# Mutations in a nanobody binder against enamine deaminase RidA

The target is enamine deaminase RidA from Actinomycetes, and the binder is a nanobody.

Target sequence: MRIERFNPPGLQPTRGVTHVVRTTGGSTLHLSGQGAYNAENRLVGPGDYYAQCTQAFANVVTALEAAGATFADVVKATYYVVGLNQESLRQFSRALHEVPGYSPDRPPASTMIGVAALAYDEMLVEFDVTAVLP

Starting binder sequence: EVQLVESGGGLVQPGGSLRLSCAASGGTISTYYMGWFRQAPGKEREFVAAIYGSRGVTAYADSVKGRFTISADNSKNTAYLQMNSLKPEDTAVYYCAKGWNPYTADWGQGTLVTVSS

Predicted starting complex, target first:
Amino acid sequence: MRIERFNPPGLQPTRGVTHVVRTTGGSTLHLSGQGAYNAENRLVGPGDYYAQCTQAFANVVTALEAAGATFADVVKATYYVVGLNQESLRQFSRALHEVPGYSPDRPPASTMIGVAALAYDEMLVEFDVTAVLP
Amino acid sequence: EVQLVESGGGLVQPGGSLRLSCAASGGTISTYYMGWFRQAPGKEREFVAAIYGSRGVTAYADSVKGRFTISADNSKNTAYLQMNSLKPEDTAVYYCAKGWNPYTADWGQGTLVTVSS
């Protein structure tokens, strides 16, 4: 299995993303989107971006662990945020940097999207990731 | 059920160092994430560092990156926090945790670190 990262000089300098990630071989893990729900199906941190991001990332990590992976194995991420602005982005970034296995030097190929709503009114975030293992 | 016992807190001068220990029993630390959190007077508990011992993946709060190092000794079932270049703002009760998510973690009793001239 190979994972190759490129940031072509013809594209803008990166801001917390890798422009291109090529994977060859291995197993691909496709995770369902993760919101801030705990194992009892209750939302953690109503109205709180940091709490919801932290719980949603913890759910991503739990799903990865079930397959023997960590967040270091994530190659693609799409982040959906209700009410995306500088403050919610700051709280998201704080939570992301606290995820074991995330490295700002080797981030996944990533997209962040501000959305009008998610599946439930109380949801502020939902995270969709793909990982690769040998 | 996992039990966590912190030790190593104390009074230290700015620029000094301390090493905190978290001895775990009732579980094997290499099979889960271990975390350190801290709570200063009048503030919310905040994340400091985390490690997944079997893979060595880590995370650090921005305020401690480069100064603090988390590690694990799986043979002693113990997690460590090496704190270097301590500042007065590092004064807090430090908590060891099973887990890195403060909303689901199991907590130790805490150990006080005071950084004062």

Structures and outcomes alike are computed, not measured: each statement about binding is a prediction that rests on a score of the modelled interface.

1. The first trial makes the mutation Tyr33Phe in CDR1 of the starting design. Tyr33 packs against Val61 and Glu65 on a target helix and against Pro100 in a target loop. The model's answer to what Tyr33Phe does to this binder is that it lowers affinity, by a wide margin, and the starting design remains the running best. Phe33 keeps all three of those contacts, and the only other recorded change is that the binder's Val57 no longer packs against the target's Gly101. The mutation removes a single hydroxyl group, so the likely reason is that a polar group is needed beside the charged Glu65, although the contacts alone do not show it.

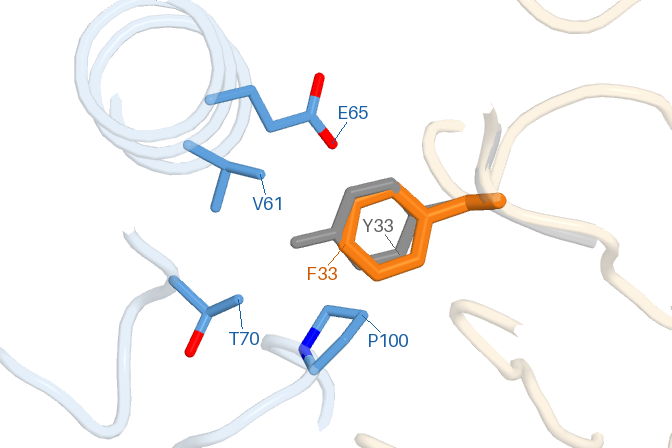
Close-up of Tyr33Phe, with the old side chain in gray, the new one in orange, and the target's Val61, Glu65, Thr70 and Pro100 in blue. Here and below, any dashes link polar atoms that lie close in one sampled model; a bond that most other predictions lack is treated as absent in the text.

2. The second trial returns to Tyr33 in the starting design and makes the mutation Tyr33Lys. The aromatic ring, with its packing on the target's Val61, Glu65 and Pro100, is exchanged for a flexible, positively charged chain. Following Tyr33Lys, this binder is predicted to bind the target much more weakly, and the running best does not change. Lys33 forms a salt bridge with Glu65, and the binder's Tyr52 moves onto Val61 and Pro100, while Arg55 loses its hydrogen bond to the backbone of Gly68. A plausible inference is that one charge pair does not repay the loss of the ring from a partly greasy surface.

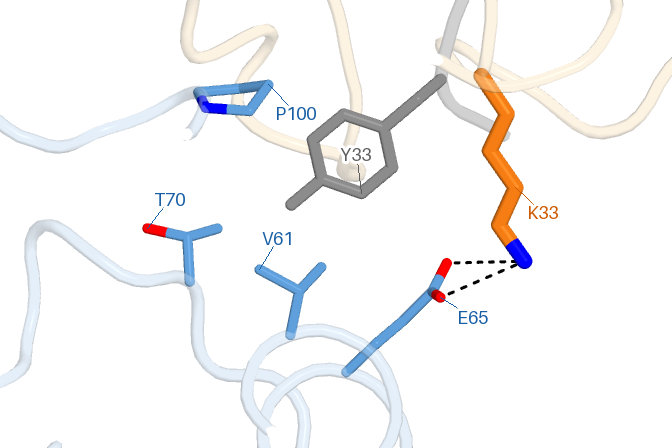
Close-up of Tyr33Lys, with the target's Val61, Glu65, Thr70 and Pro100.

3. The third trial makes the mutation Tyr52Ser in CDR2 of the starting design. Tyr52 packs against Thr70, in a loop of the target, and has no other recorded contact. Predicted binding verdict, Tyr52Ser in the binder: improved. The mutation is carried forward, and the design with Ser52 becomes the running best. Ser52 itself has no lasting contact with the target. The change appears at its neighbour Arg55, which gives up Asp73 and the backbone of Gly68 and instead packs against Glu65 and forms a salt bridge with it. It may be that the smaller side chain leaves Arg55 room to reach Glu65.

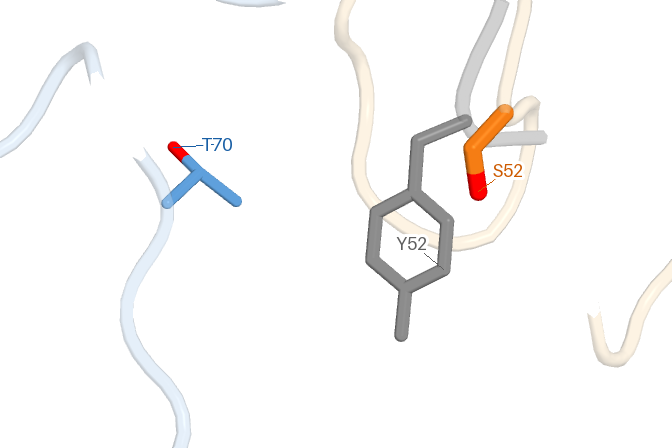
Close-up of Tyr52Ser, with the target's Thr70.

4. The fourth trial combines Thr58Ala + Pro102Gly in the running best. Thr58, in CDR2, forms a hydrogen bond between its own backbone and that of the target's Gly101; Pro102, in CDR3, packs against the target's Thr54. Thr58Ala + Pro102Gly in the binder is expected to lower affinity for the target, and by a large amount, so neither mutation is kept. The model does not place this variant reliably against the target, so there are no new contacts to interpret. The result cannot be divided between the two positions, and the contacts do not explain it.

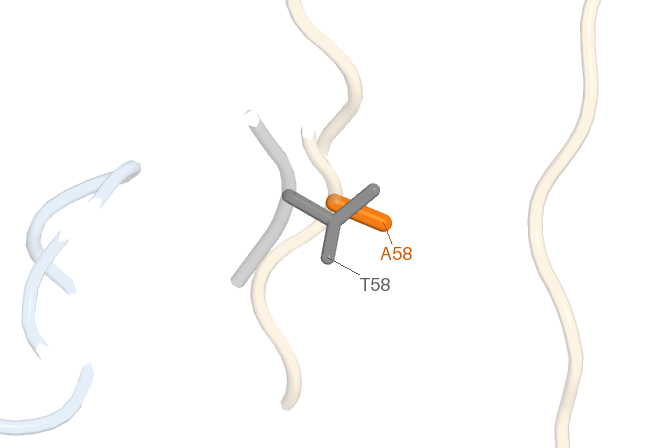
Close-up of Thr58Ala, the variant laid onto the earlier design's pose, with no target residue close enough to be drawn.

5. The fifth trial makes the mutation Asn101Ile in CDR3 of the running best. Asn101 forms a hydrogen bond with Gln55 and packs against Ala58, both on a helix of the target. As for what Asn101Ile does to this binder, the prediction is that it lowers affinity, plainly though not drastically, and Asn101 is retained. Ile101 packs against Thr54 and Ala58, and the binder's Tyr103 takes up a hydrogen bond with Gln55. Elsewhere, Arg55 loses Glu65, and the binder's Asp62 loses its hydrogen bond to the target's His97. Isoleucine cannot offer Gln55 a polar partner, which probably accounts for at least part of the loss.

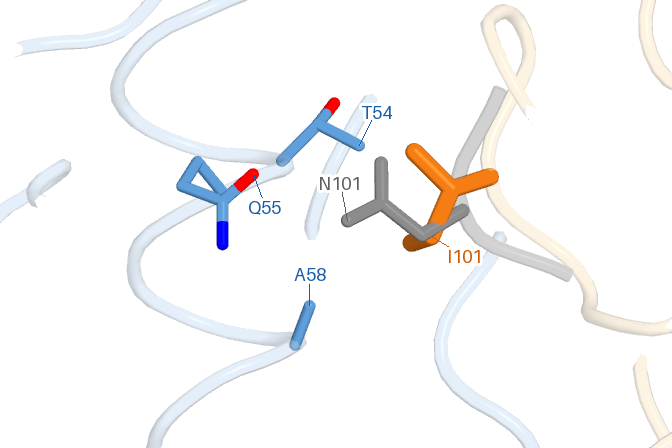
Close-up of Asn101Ile, with the target's Thr54, Gln55 and Ala58.

6. The sixth trial makes the mutation Tyr103Arg, also in CDR3. In the running best, Tyr103 packs against the target's Val44, Ala51 and Thr54. Following Tyr103Arg, this binder is modelled as binding the target far more weakly, and the running best stands. Arg103 still packs against Val44 and Ala51 and gains a salt bridge with Asp48, but it gives up Thr54. At a distance, Arg55 loses Glu65, and Asp62 loses its hydrogen bond to His97. The likely reason is that a charged chain is a poor substitute for an aromatic ring on this mostly uncharged patch, even with an acidic residue in reach.

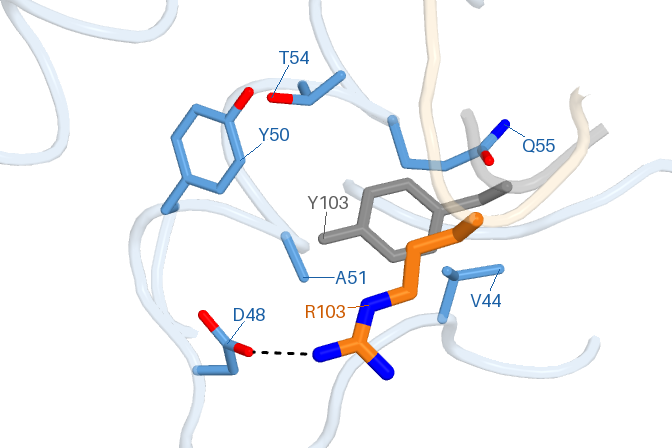
Close-up of Tyr103Arg, with the target's Val44, Asp48, Tyr50, Ala51, Thr54 and Gln55.

7. The seventh trial combines Tyr33Arg + Val57Ile in the running best. Tyr33 now forms a hydrogen bond with Glu65 as well as packing against Val61, Glu65 and Pro100; Val57, in CDR2, packs against the target's Thr70, Pro100 and Gly101. Computed binding verdict, Tyr33Arg + Val57Ile in the binder: much worsened. Both mutations are dropped. Arg33 turns to Val61, Thr62 and the backbone of Ala58, leaving Glu65 and Pro100, while Ile57 keeps Thr70 and Pro100 but not Gly101. The backbone hydrogen bond between Thr58 and Gly101 is also lost, as is the pairing of Arg55 with Glu65. Losing the ring at position 33 probably contributes, but this trial does not separate the two mutations.

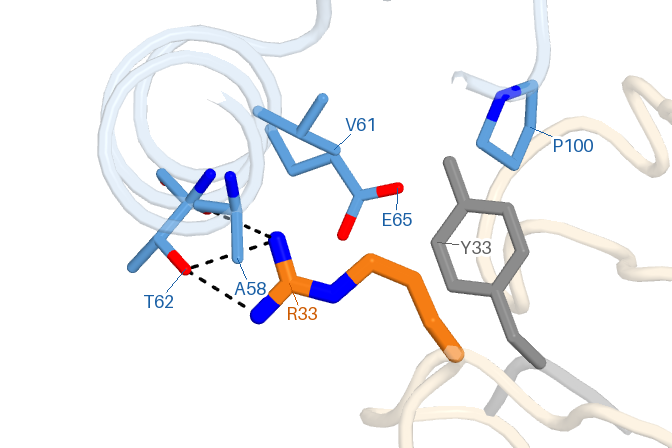
Close-up of Tyr33Arg, with the target's Ala58, Val61, Thr62, Glu65 and Pro100.

8. The eighth trial combines Ser52Lys + Thr104Asn in the running best. Ser52 has no lasting contact, and Thr104, near the end of CDR3, only grazes the target's Gln55. Ser52Lys + Thr104Asn in the binder is expected to raise affinity for the target. Both mutations are carried forward, and the running best now has Lys52 and Asn104. Lys52 forms a salt bridge with Glu65, taking over the partner that Arg55 gives up, while Asn104 makes no lasting contact. Tyr103 gains packing on Tyr50, and Val57 loses Gly101. Opposite charges at Lys52 and Glu65 offer a sensible explanation, but the share owed to Asn104 is unknown.

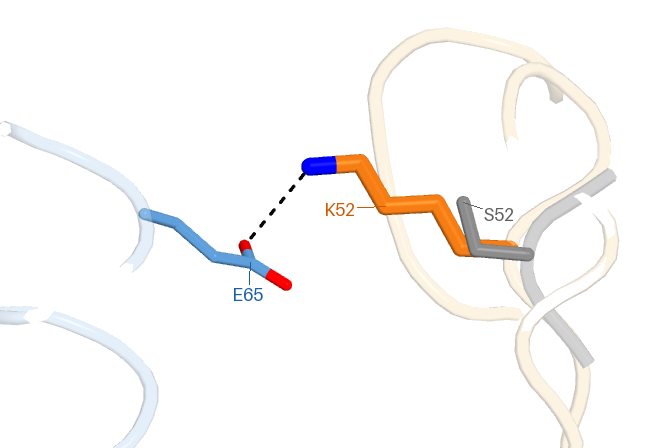
Close-up of Ser52Lys, with the target's Glu65.

9. The ninth trial combines Tyr33Phe + Lys52Tyr in the running best. Both old residues engage Glu65: Tyr33 by a hydrogen bond, along with its packing on Val61, Glu65 and Pro100, and Lys52 by a salt bridge. What Tyr33Phe + Lys52Tyr does to this binder, according to the model, is lower its affinity severely, and the running best is unchanged. Phe33 keeps the packing but not the hydrogen bond, and Tyr52 makes only slight contact with Glu65 and Thr70. Glu65 is thus left without either polar partner, which is the probable reason, though the trial does not show which loss matters more.

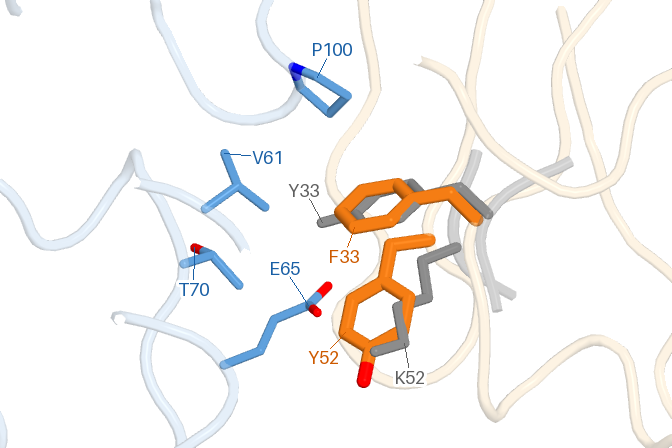
Close-up of Tyr33Phe + Lys52Tyr, with the target's Val61, Glu65, Thr70 and Pro100.

10. The tenth trial makes the mutation Arg55Thr in CDR2. Since Lys52 entered the design, Arg55 has had only marginal contact with the target's Gly68 and Thr70. Following Arg55Thr, this binder is predicted to bind the target more strongly, and Thr55 joins the running best. Thr55 has no lasting contact of its own, and two packing contacts disappear nearby, Tyr33 on Val61 and Val57 on Thr70. The contacts therefore do not account for the gain. One possible reason is that Arg55, no longer paired with an acidic residue, was an idle positive charge close to Lys52.

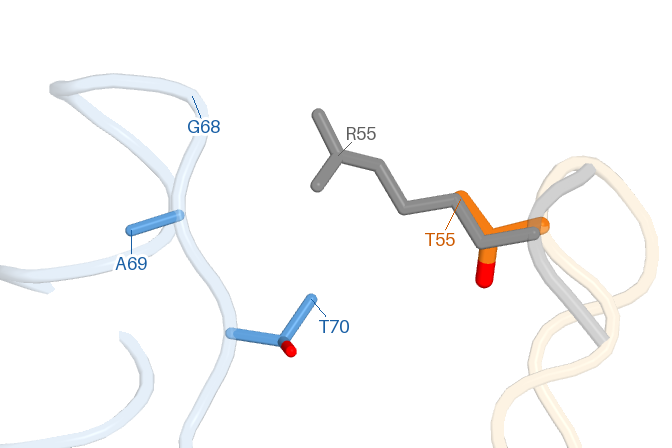
Close-up of Arg55Thr, with the target's Gly68, Ala69 and Thr70.

11. The eleventh trial makes the mutation Val57Thr in CDR2. In the running best, Val57 packs against Pro100, in a loop of the target. Modelled binding verdict, Val57Thr in the binder: steady. With no clear gain, the mutation is not carried forward, and Val57 stays. Thr57 packs against Pro100 just as valine does. The two side chains are close in size and shape, so the likely inference is that this position tolerates a small change in polarity.

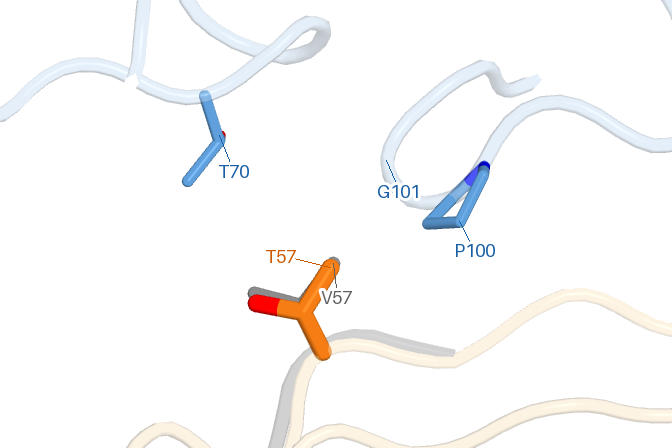
Close-up of Val57Thr, with the target's Thr70, Pro100 and Gly101.

12. The twelfth trial combines Lys52Phe + Trp100Tyr in the running best. Lys52 holds the salt bridge with Glu65, and Trp100, in CDR3, packs against the target's Phe57, Ala58, Val61, Val99 and Pro100. Lys52Phe + Trp100Tyr in the binder is expected to lower affinity for the target greatly, and neither mutation is kept. Phe52 packs against Thr70. Tyr100 keeps Ala58, Val61 and Pro100 and adds a hydrogen bond to the backbone of Ala58, but loses Phe57 and Val99. Tyr33 also loses its hydrogen bond to Glu65, and Asp62 its contacts with His97. A lost charge pair and a smaller ring in a greasy site could both contribute, in proportions this trial cannot settle.

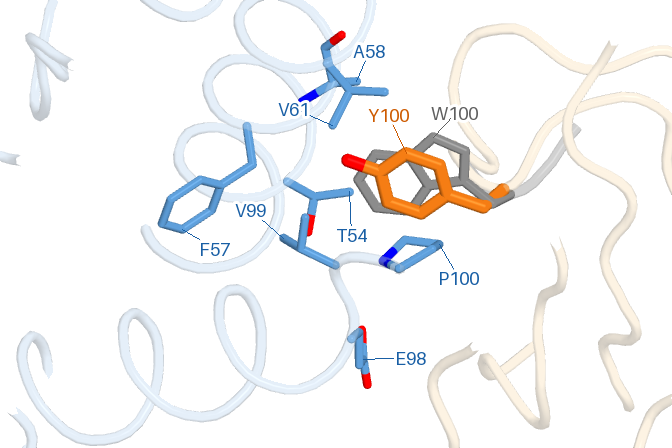
Close-up of Trp100Tyr, with the target's Thr54, Phe57, Ala58, Val61, Glu98, Val99 and Pro100.

13. The thirteenth trial makes the mutation Tyr103Leu in CDR3 of the running best, where Tyr103 packs against the target's Val44, Ala51 and Thr54. The computed effect of Tyr103Leu on this binder is a large drop in affinity, and Tyr103 is retained. Leu103 still packs against Val44 and Ala51 but no longer against Thr54, and no other contact changes. Leucine is greasy but smaller than tyrosine and not aromatic, which suggests that hydrophobic character alone is not enough here.

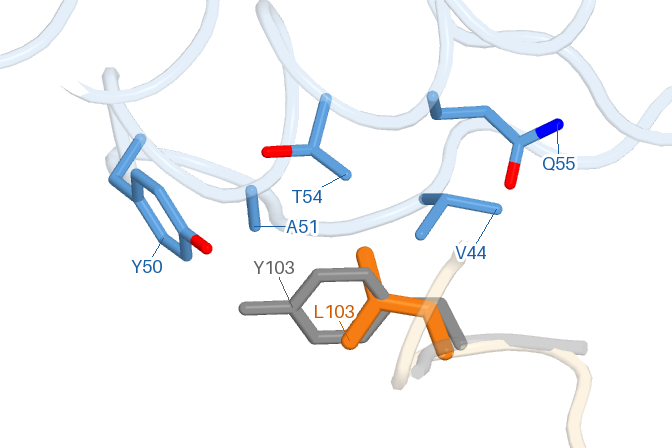
Close-up of Tyr103Leu, with the target's Val44, Tyr50, Ala51, Thr54 and Gln55.

14. The fourteenth trial combines Asn101Ser + Tyr103Ser in the running best. Asn101 supplies the hydrogen bond to Gln55 and the packing on Ala58; Tyr103 covers Val44, Ala51 and Thr54. Following Asn101Ser + Tyr103Ser, this binder is predicted to bind the target far more weakly, and both mutations are set aside. Ser101 has only faint contact with Thr54, Gln55 and Ala58. Ser103 forms a hydrogen bond with Gln55 but packs only against Val44, and the backbone hydrogen bond between Thr58 and Gly101 disappears. Two short side chains probably leave too much of the helix uncovered, though their separate effects remain unknown.

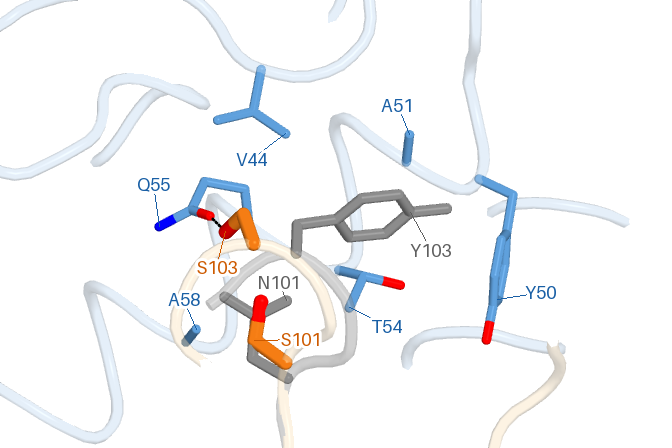
Close-up of Asn101Ser + Tyr103Ser, with the target's Val44, Tyr50, Ala51, Thr54, Gln55 and Ala58.

15. The fifteenth trial makes the mutation Tyr33Ser in CDR1. In the running best, Tyr33 forms a hydrogen bond with Glu65 and packs against Glu65 and Pro100. Expected binding verdict, Tyr33Ser in the binder: much worsened. The running best keeps Tyr33. Ser33 has no lasting contact with the target, and Asp62 loses His97, while Val57 regains Gly101. Serine retains a hydroxyl group but not the ring, so a likely inference is that the polar group is of little use without the bulk that comes with it in tyrosine.

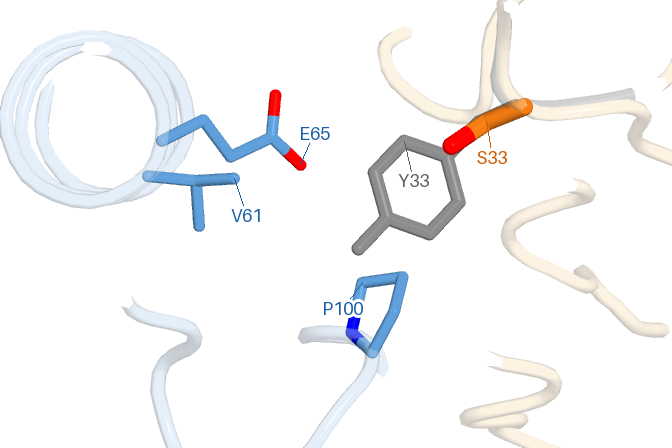
Close-up of Tyr33Ser, with the target's Val61, Glu65 and Pro100.

16. The sixteenth trial combines Tyr33Asp + Pro102Leu in the running best. Tyr33 has the contacts with Glu65 and Pro100 just described, and Pro102, in CDR3, barely reaches the target's Thr54. Tyr33Asp + Pro102Leu in the binder is expected to lower affinity for the target by a large margin, and the running best stands. Asp33 lies close to Glu65, another negative charge, and Leu102 makes only slight contact with Tyr50 and Thr54. The modelled binder also shifts on the target, losing the backbone hydrogen bond from Thr58 to Gly101 and the packing of Asp62 on His97. Repulsion between like charges is a probable cause, but the part played by Leu102 is not isolated.

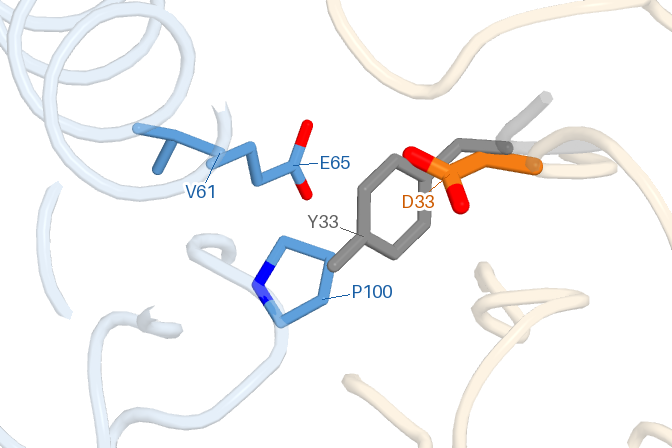
Close-up of Tyr33Asp, with the target's Val61, Glu65 and Pro100.

17. The seventeenth trial makes the mutation Asn101Ala in CDR3, removing the side chain that forms a hydrogen bond with Gln55 and packs against Ala58. The model's estimate of what Asn101Ala does to this binder is that it lowers affinity, again by a large margin, and Asn101 stays. Ala101 barely meets Thr54 and Ala58. Asn104 picks up a hydrogen bond with Gln55, while Tyr103 loses its packing on Thr54. Alanine is small and has no polar group in its side chain, so it probably supplies neither the contact area nor the hydrogen bond of asparagine.

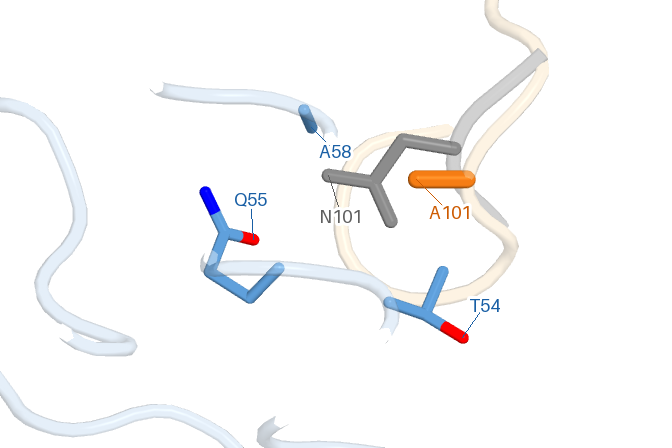
Close-up of Asn101Ala, with the target's Thr54, Gln55 and Ala58.

The overall best is therefore the running best established in the tenth trial. It differs from the starting design by Tyr52Lys, Arg55Thr and Thr104Asn, and it is predicted to bind far better than that design.

Final binder sequence: EVQLVESGGGLVQPGGSLRLSCAASGGTISTYYMGWFRQAPGKEREFVAAIKGSTGVTAYADSVKGRFTISADNSKNTAYLQMNSLKPEDTAVYYCAKGWNPYNADWGQGTLVTVSS

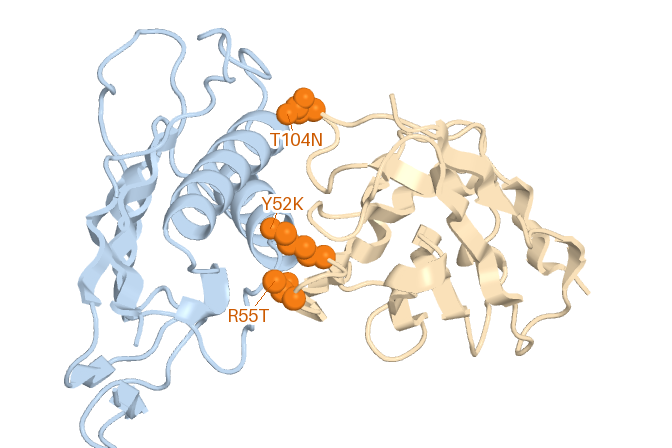
The whole final complex, with the target in pale blue, the binder in pale orange, and the side chains that differ from the start as orange spheres.

What this target wants from a binder, as far as the predictions go, is a few well-placed aromatic rings with polar partners between them. Position 33 favors tyrosine, which joins a ring to a hydroxyl group beside Glu65 and Pro100. Phenylalanine, lysine and serine all fare much worse there on their own, and arginine and aspartate do so alongside other mutations. Position 103 favors tyrosine against Val44, Ala51 and Thr54; leucine and arginine each fall far short. Position 101 favors asparagine, which both packs against Ala58 and reaches Gln55, while isoleucine and alanine lose ground.

Position 52 does not need a ring. Serine is predicted to improve on tyrosine, and lysine, opposite Glu65, appears better still, though it arrives together with Thr104Asn. Once Lys52 is present, the predictions favor threonine over arginine at position 55. Position 57 accepts either valine or threonine against Pro100. Tryptophan at position 100 covers a broad greasy patch and seems worth keeping, but its replacement is tested only together with the loss of Lys52. The evidence at positions 58 and 102 is likewise confined to combined mutations.

The predictions advise against placing a negative charge near Glu65, trading the rings at 33 or 103 for a charged or small side chain, and assuming that a new salt bridge or hydrogen bond will repay lost packing.